Changing an antibody Fv against a YbjN domain-containing protein

The target is a YbjN domain-containing protein from Candidatus Thorarchaeota.

Target sequence: MSKLDDIAALLDEIEIIYTREEAGLLMVWDTAQFDDLKVLILASPDENWIFITALFTKFSKIPQEEQHKLMYDMLVSSWKVNGVKFVITKDDYISVTAETNDTDLTGEELRTLIDNTVGACDVLATFTPGYGD

Starting heavy (HC) and light (LC) chains, each numbered sequentially: VH: DVQLQESGPSLVKPSQTLSLTCSVTGDPDPYAPWSWIRKFPGNRLEYMGYVNPLGITYYNPSLKSRISITRDTSKNQYYLDLNSVTTEDTATYYCANLDNGYWGQGTLVTVSA VL: DIVLTQSPATLSVTPGNSVSLSCRASQSVKSYLHWYQQKSHESPRLLIKAASTRMSGIPSRFSGSGSGTDFTLSINSVETEDFGMYFCQQYSDNPLTFGGGTKLEIK

This is the structural model for those sequences.
């Protein structure tokens, strides 16, 4: 049984709708700031970690004069918001990511990680140029 | 539409590194991993590994000491490096987005002295 | 690694007749199984995802069924363009694996 199989069983238990993809589990959420927000659950290659992540526009697409403030707001928000980080990925995507290596993860704990990630996406939208409309 | 095209040498000598490039055009799904697959003579397909937009990689254990998959997002290019090749690495190499069914045309690489 | 065994290795059919292709997994893959078609000198074409979901643009004569370890690709009223190789592929466990293929050929 793969780590993603264990997570999928938890999603079924807590009645969250997902699609199994070849490398992850894809959820779609409607939020205050987003219609059809995609949130992906991934496992590390050694199966020790899971990541719950959303991807946004590439950082290089942000107007240069706004980039410094955006980075500052992302760092501050990573401190303020529980259990998630606001990052720029290796591939230049602005992203919200939660992660855990908990071997005894419960459905309730998984729901909390997902809710934190989804909620942080709404926070990101409030200070990112081109979002939040 | 998303289109993929493999490029690189068609002939590689044993013990060298096989290096291939996958060029992607169109508007790819930012969540989907990009994979490398090879087809040996005799129609056997082997999954080699992937890289995704977060830079997370997976390598088939049969290849893990020899394989590297990387990307350059500024060029929309994905790379395969396979070290220390032998004649048994002769195959047609494909890049693919397996979740959406996008495959390149394939490139035959022959490993020969 | 999960082994996918496809049978028969070769299936000869007269156009207009229907066929079923088998894929058996060495352990349960649930419904995480794809079917591909590959004609000579072409790339694989995804026909069916997740055991039974036909991809957009794939003719309705193709259908997939099964779960767990036993899967079937059915082709109703085979047409001449359907001849070629068919592969199953699982994505339940890493590494992803492919079956050995079934060659569909004209009788």
């Amino acid at each position: 049984m793969s780590k993603l199989d264990d997570i999928a069983a938890l999603l079924d238990e807590i009645e969250i709708i997902y699609t199994r993809e070849e490398a992850g589990l894809l959820m779609v959420w409607d939020t205050a700031q987003f219609d059809d927000l995609k949130v992906l659950i991934l496992a590390s290659p050694d199966e020790n970690w899971i990541f719950i992540t959303a991807l946004f526009t590439k950082f290089s697409k942000i107007p240069q004069e706004e980039q410094h403030k955006l980075m500052y707001d992302m760092l501050v928000s990573s401190w303020k918001v529980n259990g998630v980080k606001f990052v720029i990925t290796k591939d230049d995507y602005i992203s919200v990511t939660a992660e855990t290596n908990d071997t005894d993860l419960t459905g309730e704990e998984l729901r909390t990680l997902i809710d934190n990630t989804v909620g942080a996406c709404d926070v990101l939208a409030t200070f990112t140029p081109g979002y939040g409309d | 539409d998303v289109q993929l095209q493999e490029s690189g040498p068609s002939l590689v000598k044993p013990s060298q590194t096989l290096s291939l490039t996958c060029s992607v055009t169109g508007d790819p799904d930012p969540y989907a991993p990009w994979s490398w697959i090879r087809k040996f003579p005799g129609n056997r397909l082997e999954y080699m590994g992937y890289v995704n937009p977060l830079g997370i990689t997976y390598y088939n254990p049969s290849l893990k000491s020899r394989i590297s998959i990387t990307r350059d997002t500024s060029k929309n290019q994905y790379y395969l490096d396979l070290n220390s090749v032998t004649t048994e690495d002769t195959a047609t190499y494909y890049c693919a987005n397996l979740d959406n069914g996008y495959w390149g045309q394939g490139t035959l690489v022959t490993v020969s002295a | 690694d999960i082994v996918l065994t496809q049978s028969p290795a070769t299936l000869s059919v007269t156009p207009g007749n229907s066929v079923s292709l088998s894929c058996r997994a060495s352990q349960s893959v649930k419904s995480y199984l794809h079917w591909y078609q590959q004609k000579s000198h072409e790339s694989p074409r995804l026909l069916i995802k997740a055991a039974s979901t036909r991809m957009s643009g794939i003719p309705s004569r193709f259908s997939g069924s099964g779960s767990g370890t036993d899967f079937t690709l059915s082709i109703n009223s085979v047409e001449t363009e359907d001849f070629g190789m068919y592969f199953c592929q699982q994505y339940s466990d890493n590494p992803l694996t492919f079956g050995g293929g079934t060659k569909l050929e004209i009788k």

All structures and shifts in binding here are computed, and none has been checked by measurement.

HC Tyr50, in CDR-H2, rests against target Ala23. Is Y50R predicted to improve on the starting design?

Yes, and it becomes the baseline, the best design so far. Arginine keeps the Ala23 contact and also reaches target Glu22. A positive charge probably suits this acidic stretch better than a neutral ring.

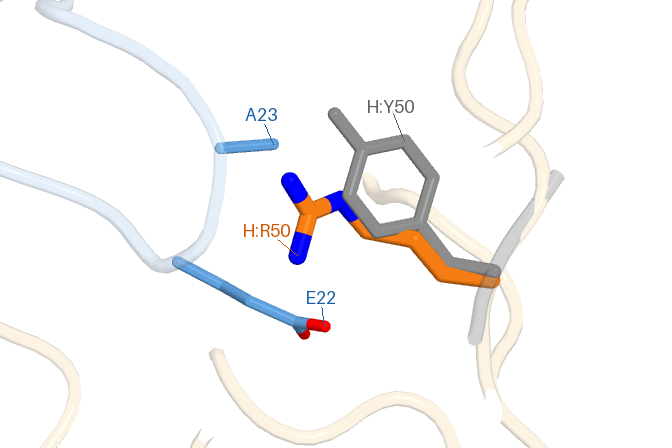
HC Y50R beside target Glu22 and Ala23, with the old side chain gray, the new one orange and target residues blue. Each close-up shows one of several predicted models, with close polar atoms joined by dashes; some don't hold up in repeat predictions, and the text doesn't count them.

HC Ile56, also in CDR-H2, touches target Pro45 and Phe51. Which way does predicted binding move with I56F?

Upward, so the change joins the baseline. Phenylalanine keeps both contacts and adds target Ser44, while LC Lys49 gains a salt bridge to target Glu21. The broad ring likely covers this largely nonpolar patch more fully.

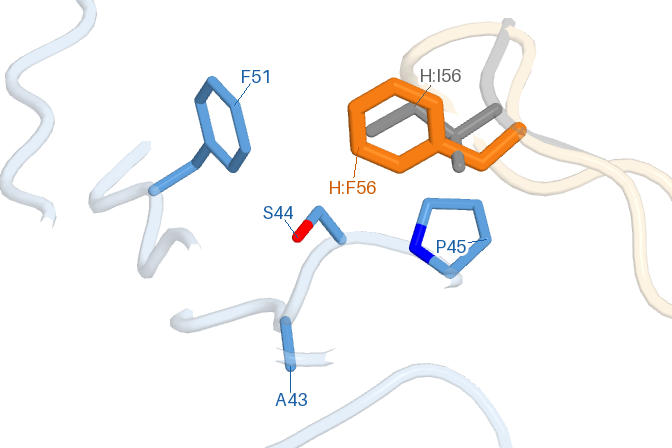
HC I56F with target Ser44, Pro45 and Phe51.

HC Asp99, in CDR-H3, hydrogen-bonds to the backbone of target Glu22 but presses its negative charge close to Glu21 and Glu22. Would a colleague be right to expect poorer binding from D99N?

No, predicted binding is comparable, and the baseline stands. Asparagine removes the repulsion and hydrogen-bonds to Glu21, but gives up the Glu22 contacts. These effects may cancel.

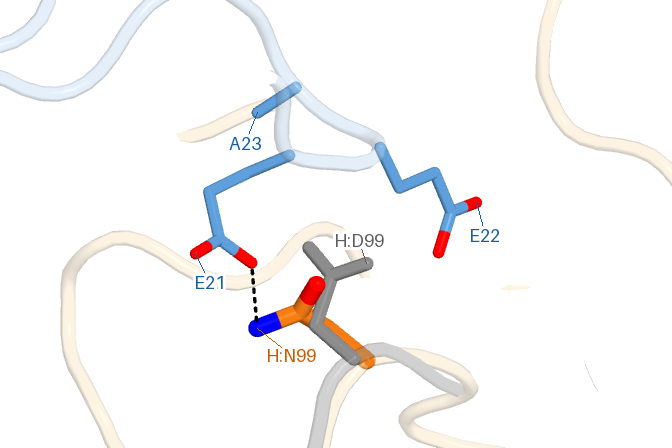
HC D99N with target Glu21 and Glu22.

HC Pro53, in CDR-H2, only grazes target Ala23, Leu40, Leu55 and Asp91. Would P53V be preferred over the baseline?

No, neither is predicted to bind better, so proline stays. Valine settles against Leu55, but this small nonpolar contact seems to add little.

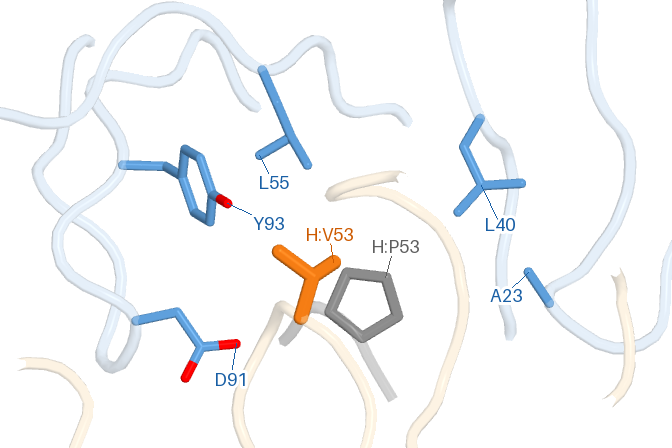
HC P53V with target Ala23, Leu40, Leu55 and Asp91.

LC Leu96, in CDR-L3, lies against target Glu22. Following L96K, how does the binder compare with the baseline?

It is predicted to bind far worse, and leucine stays. Lysine touches Glu22 without forming a salt bridge, and the baseline's bridges from HC Arg50 to Glu22 and from LC Lys30 to target Asp5 disappear. An unpaired charge may be costly where the two antibody chains meet, even beside an acid.

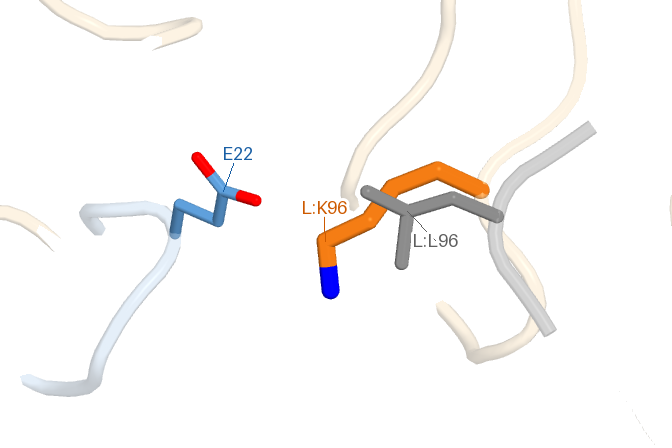
LC L96K with target Glu22.

HC Tyr31, in CDR-H1, touches target Lys38, Leu40, Ala54 and Leu55 and hydrogen-bonds to the backbones of Lys38 and Leu55. LC Tyr32, in CDR-L1, leans on target Arg20. Do HC Y31I and LC Y32D together make a stronger binder?

No, the prediction is weaker, and neither is kept. Aspartate forms a salt bridge with Arg20, although LC Ser92 loses its backbone bond to that residue. Isoleucine touches only Leu40 and Leu55 and cannot replace tyrosine's hydrogen bonds. That loss is a plausible cause, but the trial does not separate the changes.

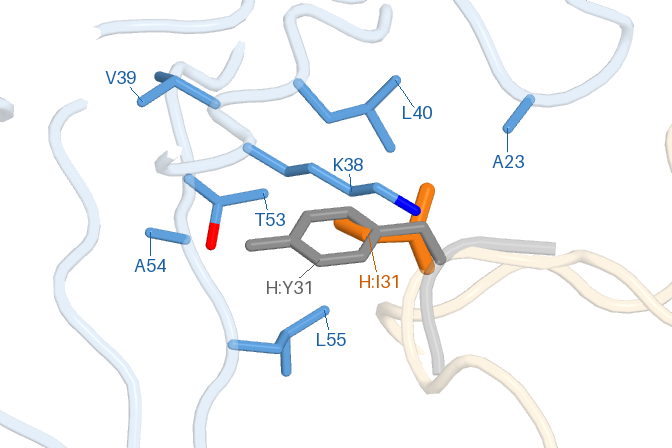
HC Y31I with target Lys38, Leu40, Ala54 and Leu55.

HC Ser35, in CDR-H1, hydrogen-bonds to target Glu22, and LC Tyr32 again starts against target Arg20. Is HC S35K with LC Y32D an improvement?

No, it is predicted to be on par, and the baseline is unchanged. Lysine forms a salt bridge with Glu22 and aspartate with Arg20, but HC Tyr47 and Arg50 lose their bonds to Glu22. The new bridges may merely replace existing interactions. Since Y32D is tolerated in this pairing, Y31I looks the likelier source of the previous drop.

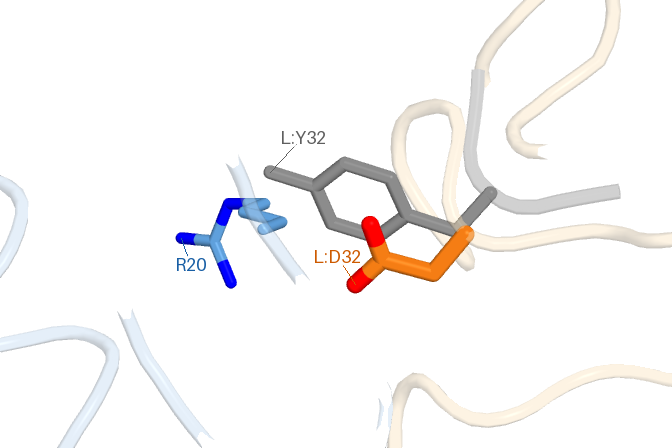
LC Y32D with target Arg20.

HC Tyr31 combines nonpolar packing with hydrogen bonds to the backbones of target Lys38 and Leu55. Which way does predicted binding move with Y31W?

Downward, so tyrosine remains. Tryptophan touches the same residues and adds target Thr53, but makes neither hydrogen bond. Extra surface apparently cannot substitute for a well-placed hydroxyl.

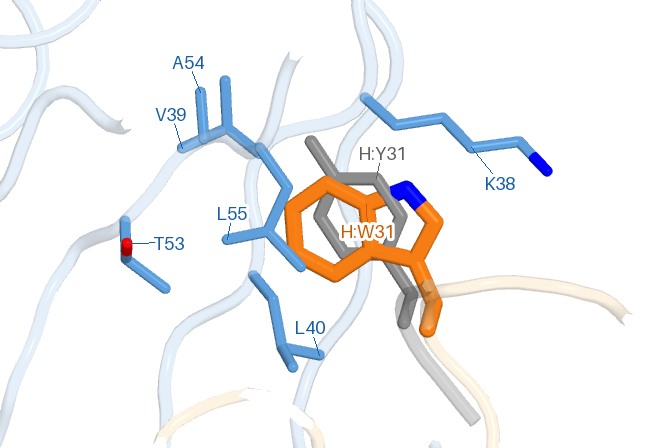
HC Y31W with target Lys38, Leu40, Thr53, Ala54 and Leu55.

HC Pro33, in CDR-H1, sits against target Glu22 and Ala23. A colleague suspects that P33A weakens binding; does the prediction agree?

No, it comes out comparable, and the baseline keeps proline. Alanine preserves both contacts, suggesting that a small side chain is enough here. HC Arg50 loses its salt bridge to Glu22 without an evident net cost.

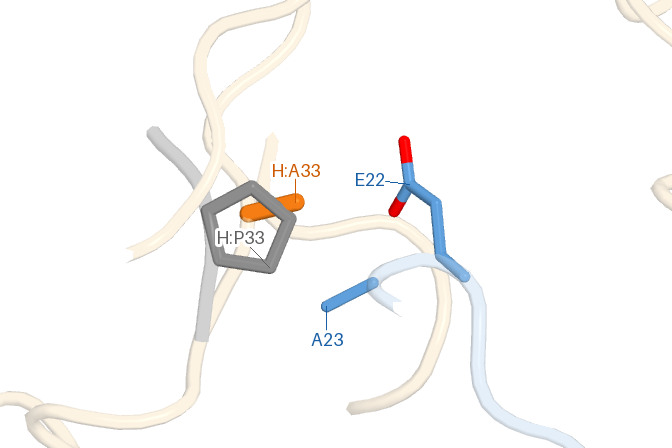
HC P33A with target Glu22 and Ala23.

HC Tyr31 lies among target Lys38, Leu40, Ala54 and Leu55. Would Y31K be preferred for engaging the target?

No, the baseline is predicted to bind better and is retained. Lysine touches target Leu26, Lys38 and Leu40, but loses the backbone hydrogen bonds and brings its positive charge near Lys38. Repulsion may contribute, though the missing bonds are what all three replacements share.

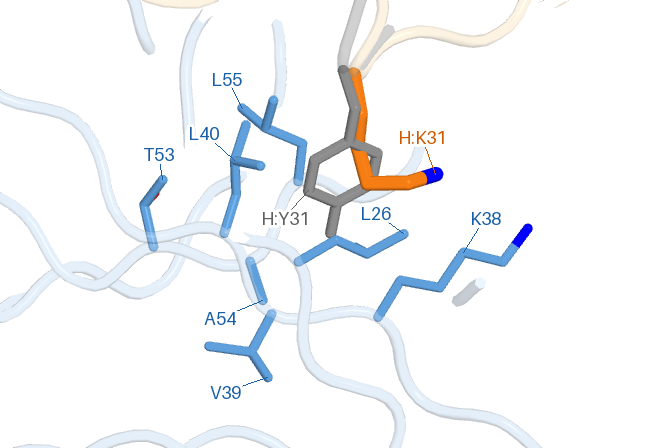
HC Y31K with target Leu26, Lys38 and Leu40.

HC Phe56 covers target Ser44, Pro45 and Phe51. Following F56V, how does the binder compare with the baseline?

Its predicted binding is far worse, so phenylalanine stays. Valine reaches only Pro45 and is probably too short to span the patch.

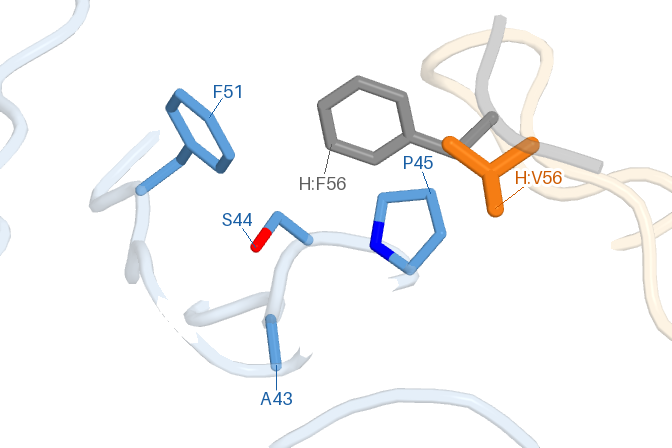
HC F56V with target Ser44, Pro45 and Phe51.

In CDR-H2, HC Pro53 brushes target Ala23, Leu40, Leu55 and Asp91, while HC Gly55 has no consistent contact. Do P53L and G55D together give a stronger binder?

Yes, it is predicted to be stronger, and both enter the baseline. Leucine rests on target Leu55, and aspartate forms a salt bridge with target Lys90. Valine at HC position 53 made the same Leu55 contact without benefit, which hints that the bridge matters. Neither change was tried alone, however, so the credit belongs to the pair.

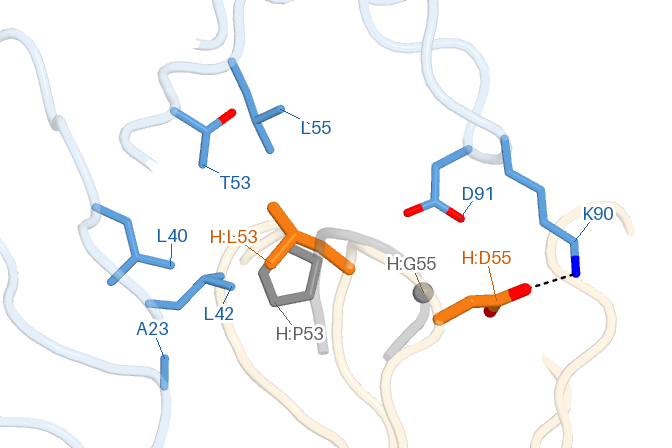
HC P53L and G55D with target Leu55 and Lys90.

In this baseline, HC Phe56 touches target Leu42 as well as Ser44, Pro45 and Phe51. Is F56I an improvement?

No, it is a predicted step backward and is dropped. Isoleucine holds only Pro45 and Phe51, and nearby HC Tyr58 loses its contacts with target Ala43 and Pro45. The order of phenylalanine, then isoleucine, then valine suggests that coverage of this patch counts.

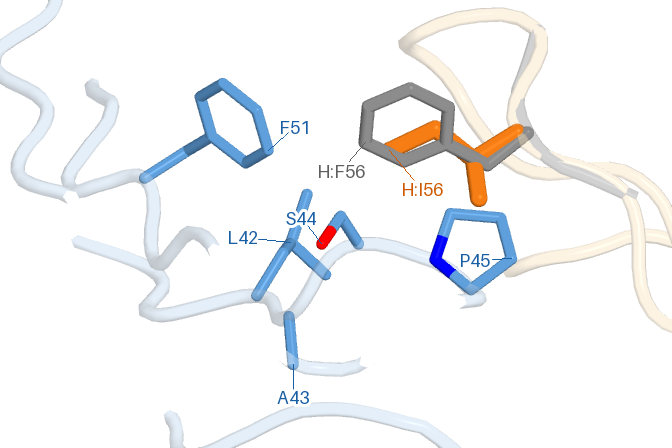
HC F56I with target Leu42, Ser44, Pro45 and Phe51.

HC Arg50 lies against target Glu22 and forms a salt bridge with it. Which way does predicted binding move with R50K?

It stays flat, and arginine is retained. Lysine still touches Glu22 but hydrogen-bonds to its backbone instead. A long, positive side chain seems to matter more than the particular bridge.

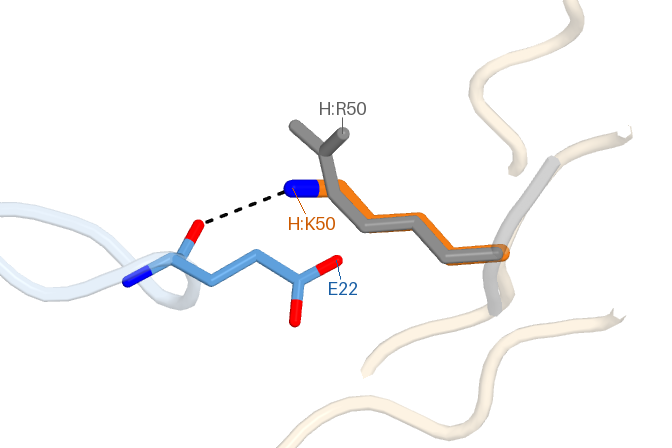
HC R50K with target Glu22.

LC Tyr91, in CDR-L3, touches target Arg20 and Glu21 and hydrogen-bonds with Arg20. Is a colleague right to expect poorer binding after Y91T?

No, the two are predicted to bind comparably, so the baseline holds. Threonine loses Arg20 and rests against Glu21 and Glu22, while HC Tyr47 regains its hydrogen bond to Glu22. The contacts do not clearly explain why the loss is tolerated.

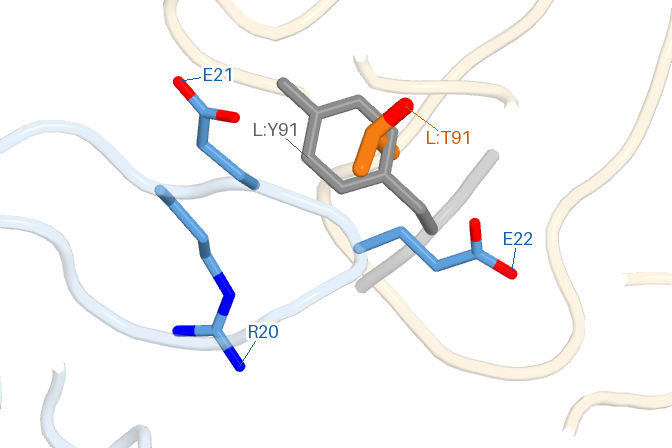
LC Y91T with target Arg20, Glu21 and Glu22.

Which design comes out best overall?

It is the one carrying HC Y50R, P53L, G55D and I56F, with LC unchanged. It is predicted to bind far better than the start, and its interface is modelled with confidence.

Final sequences: VH: DVQLQESGPSLVKPSQTLSLTCSVTGDPDPYAPWSWIRKFPGNRLEYMGRVNLLDFTYYNPSLKSRISITRDTSKNQYYLDLNSVTTEDTATYYCANLDNGYWGQGTLVTVSA VL: DIVLTQSPATLSVTPGNSVSLSCRASQSVKSYLHWYQQKSHESPRLLIKAASTRMSGIPSRFSGSGSGTDFTLSINSVETEDFGMYFCQQYSDNPLTFGGGTKLEIK

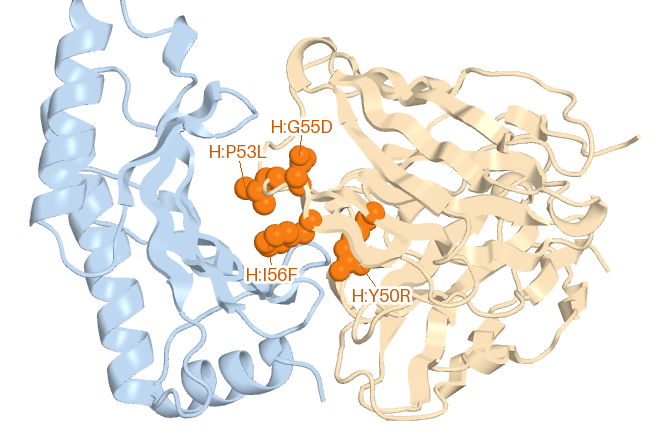
The final complex, with the target pale blue, the binder pale orange and the changed side chains as orange spheres.

What does this target want from a binder?

The predictions favor a large aromatic ring at HC 56, spread over target Leu42, Ser44, Pro45 and Phe51. At HC 31 they favor tyrosine, which both packs and bonds to the backbones of target Lys38 and Leu55. HC 50 does best with arginine or lysine beside target Glu22. Leucine at HC 53 and aspartate at HC 55, facing target Leu55 and Lys90, are favored as a pair.

The predictions argue against shrinking HC 56, replacing HC Tyr31 with isoleucine, tryptophan or lysine, and exchanging LC Leu96 for lysine. HC 33, HC 99 and LC 91 each tolerate the one substitution tried. Adding opposite charges around target Arg20 and Glu22 brings no automatic gain, so a new salt bridge is best weighed against the contacts it displaces.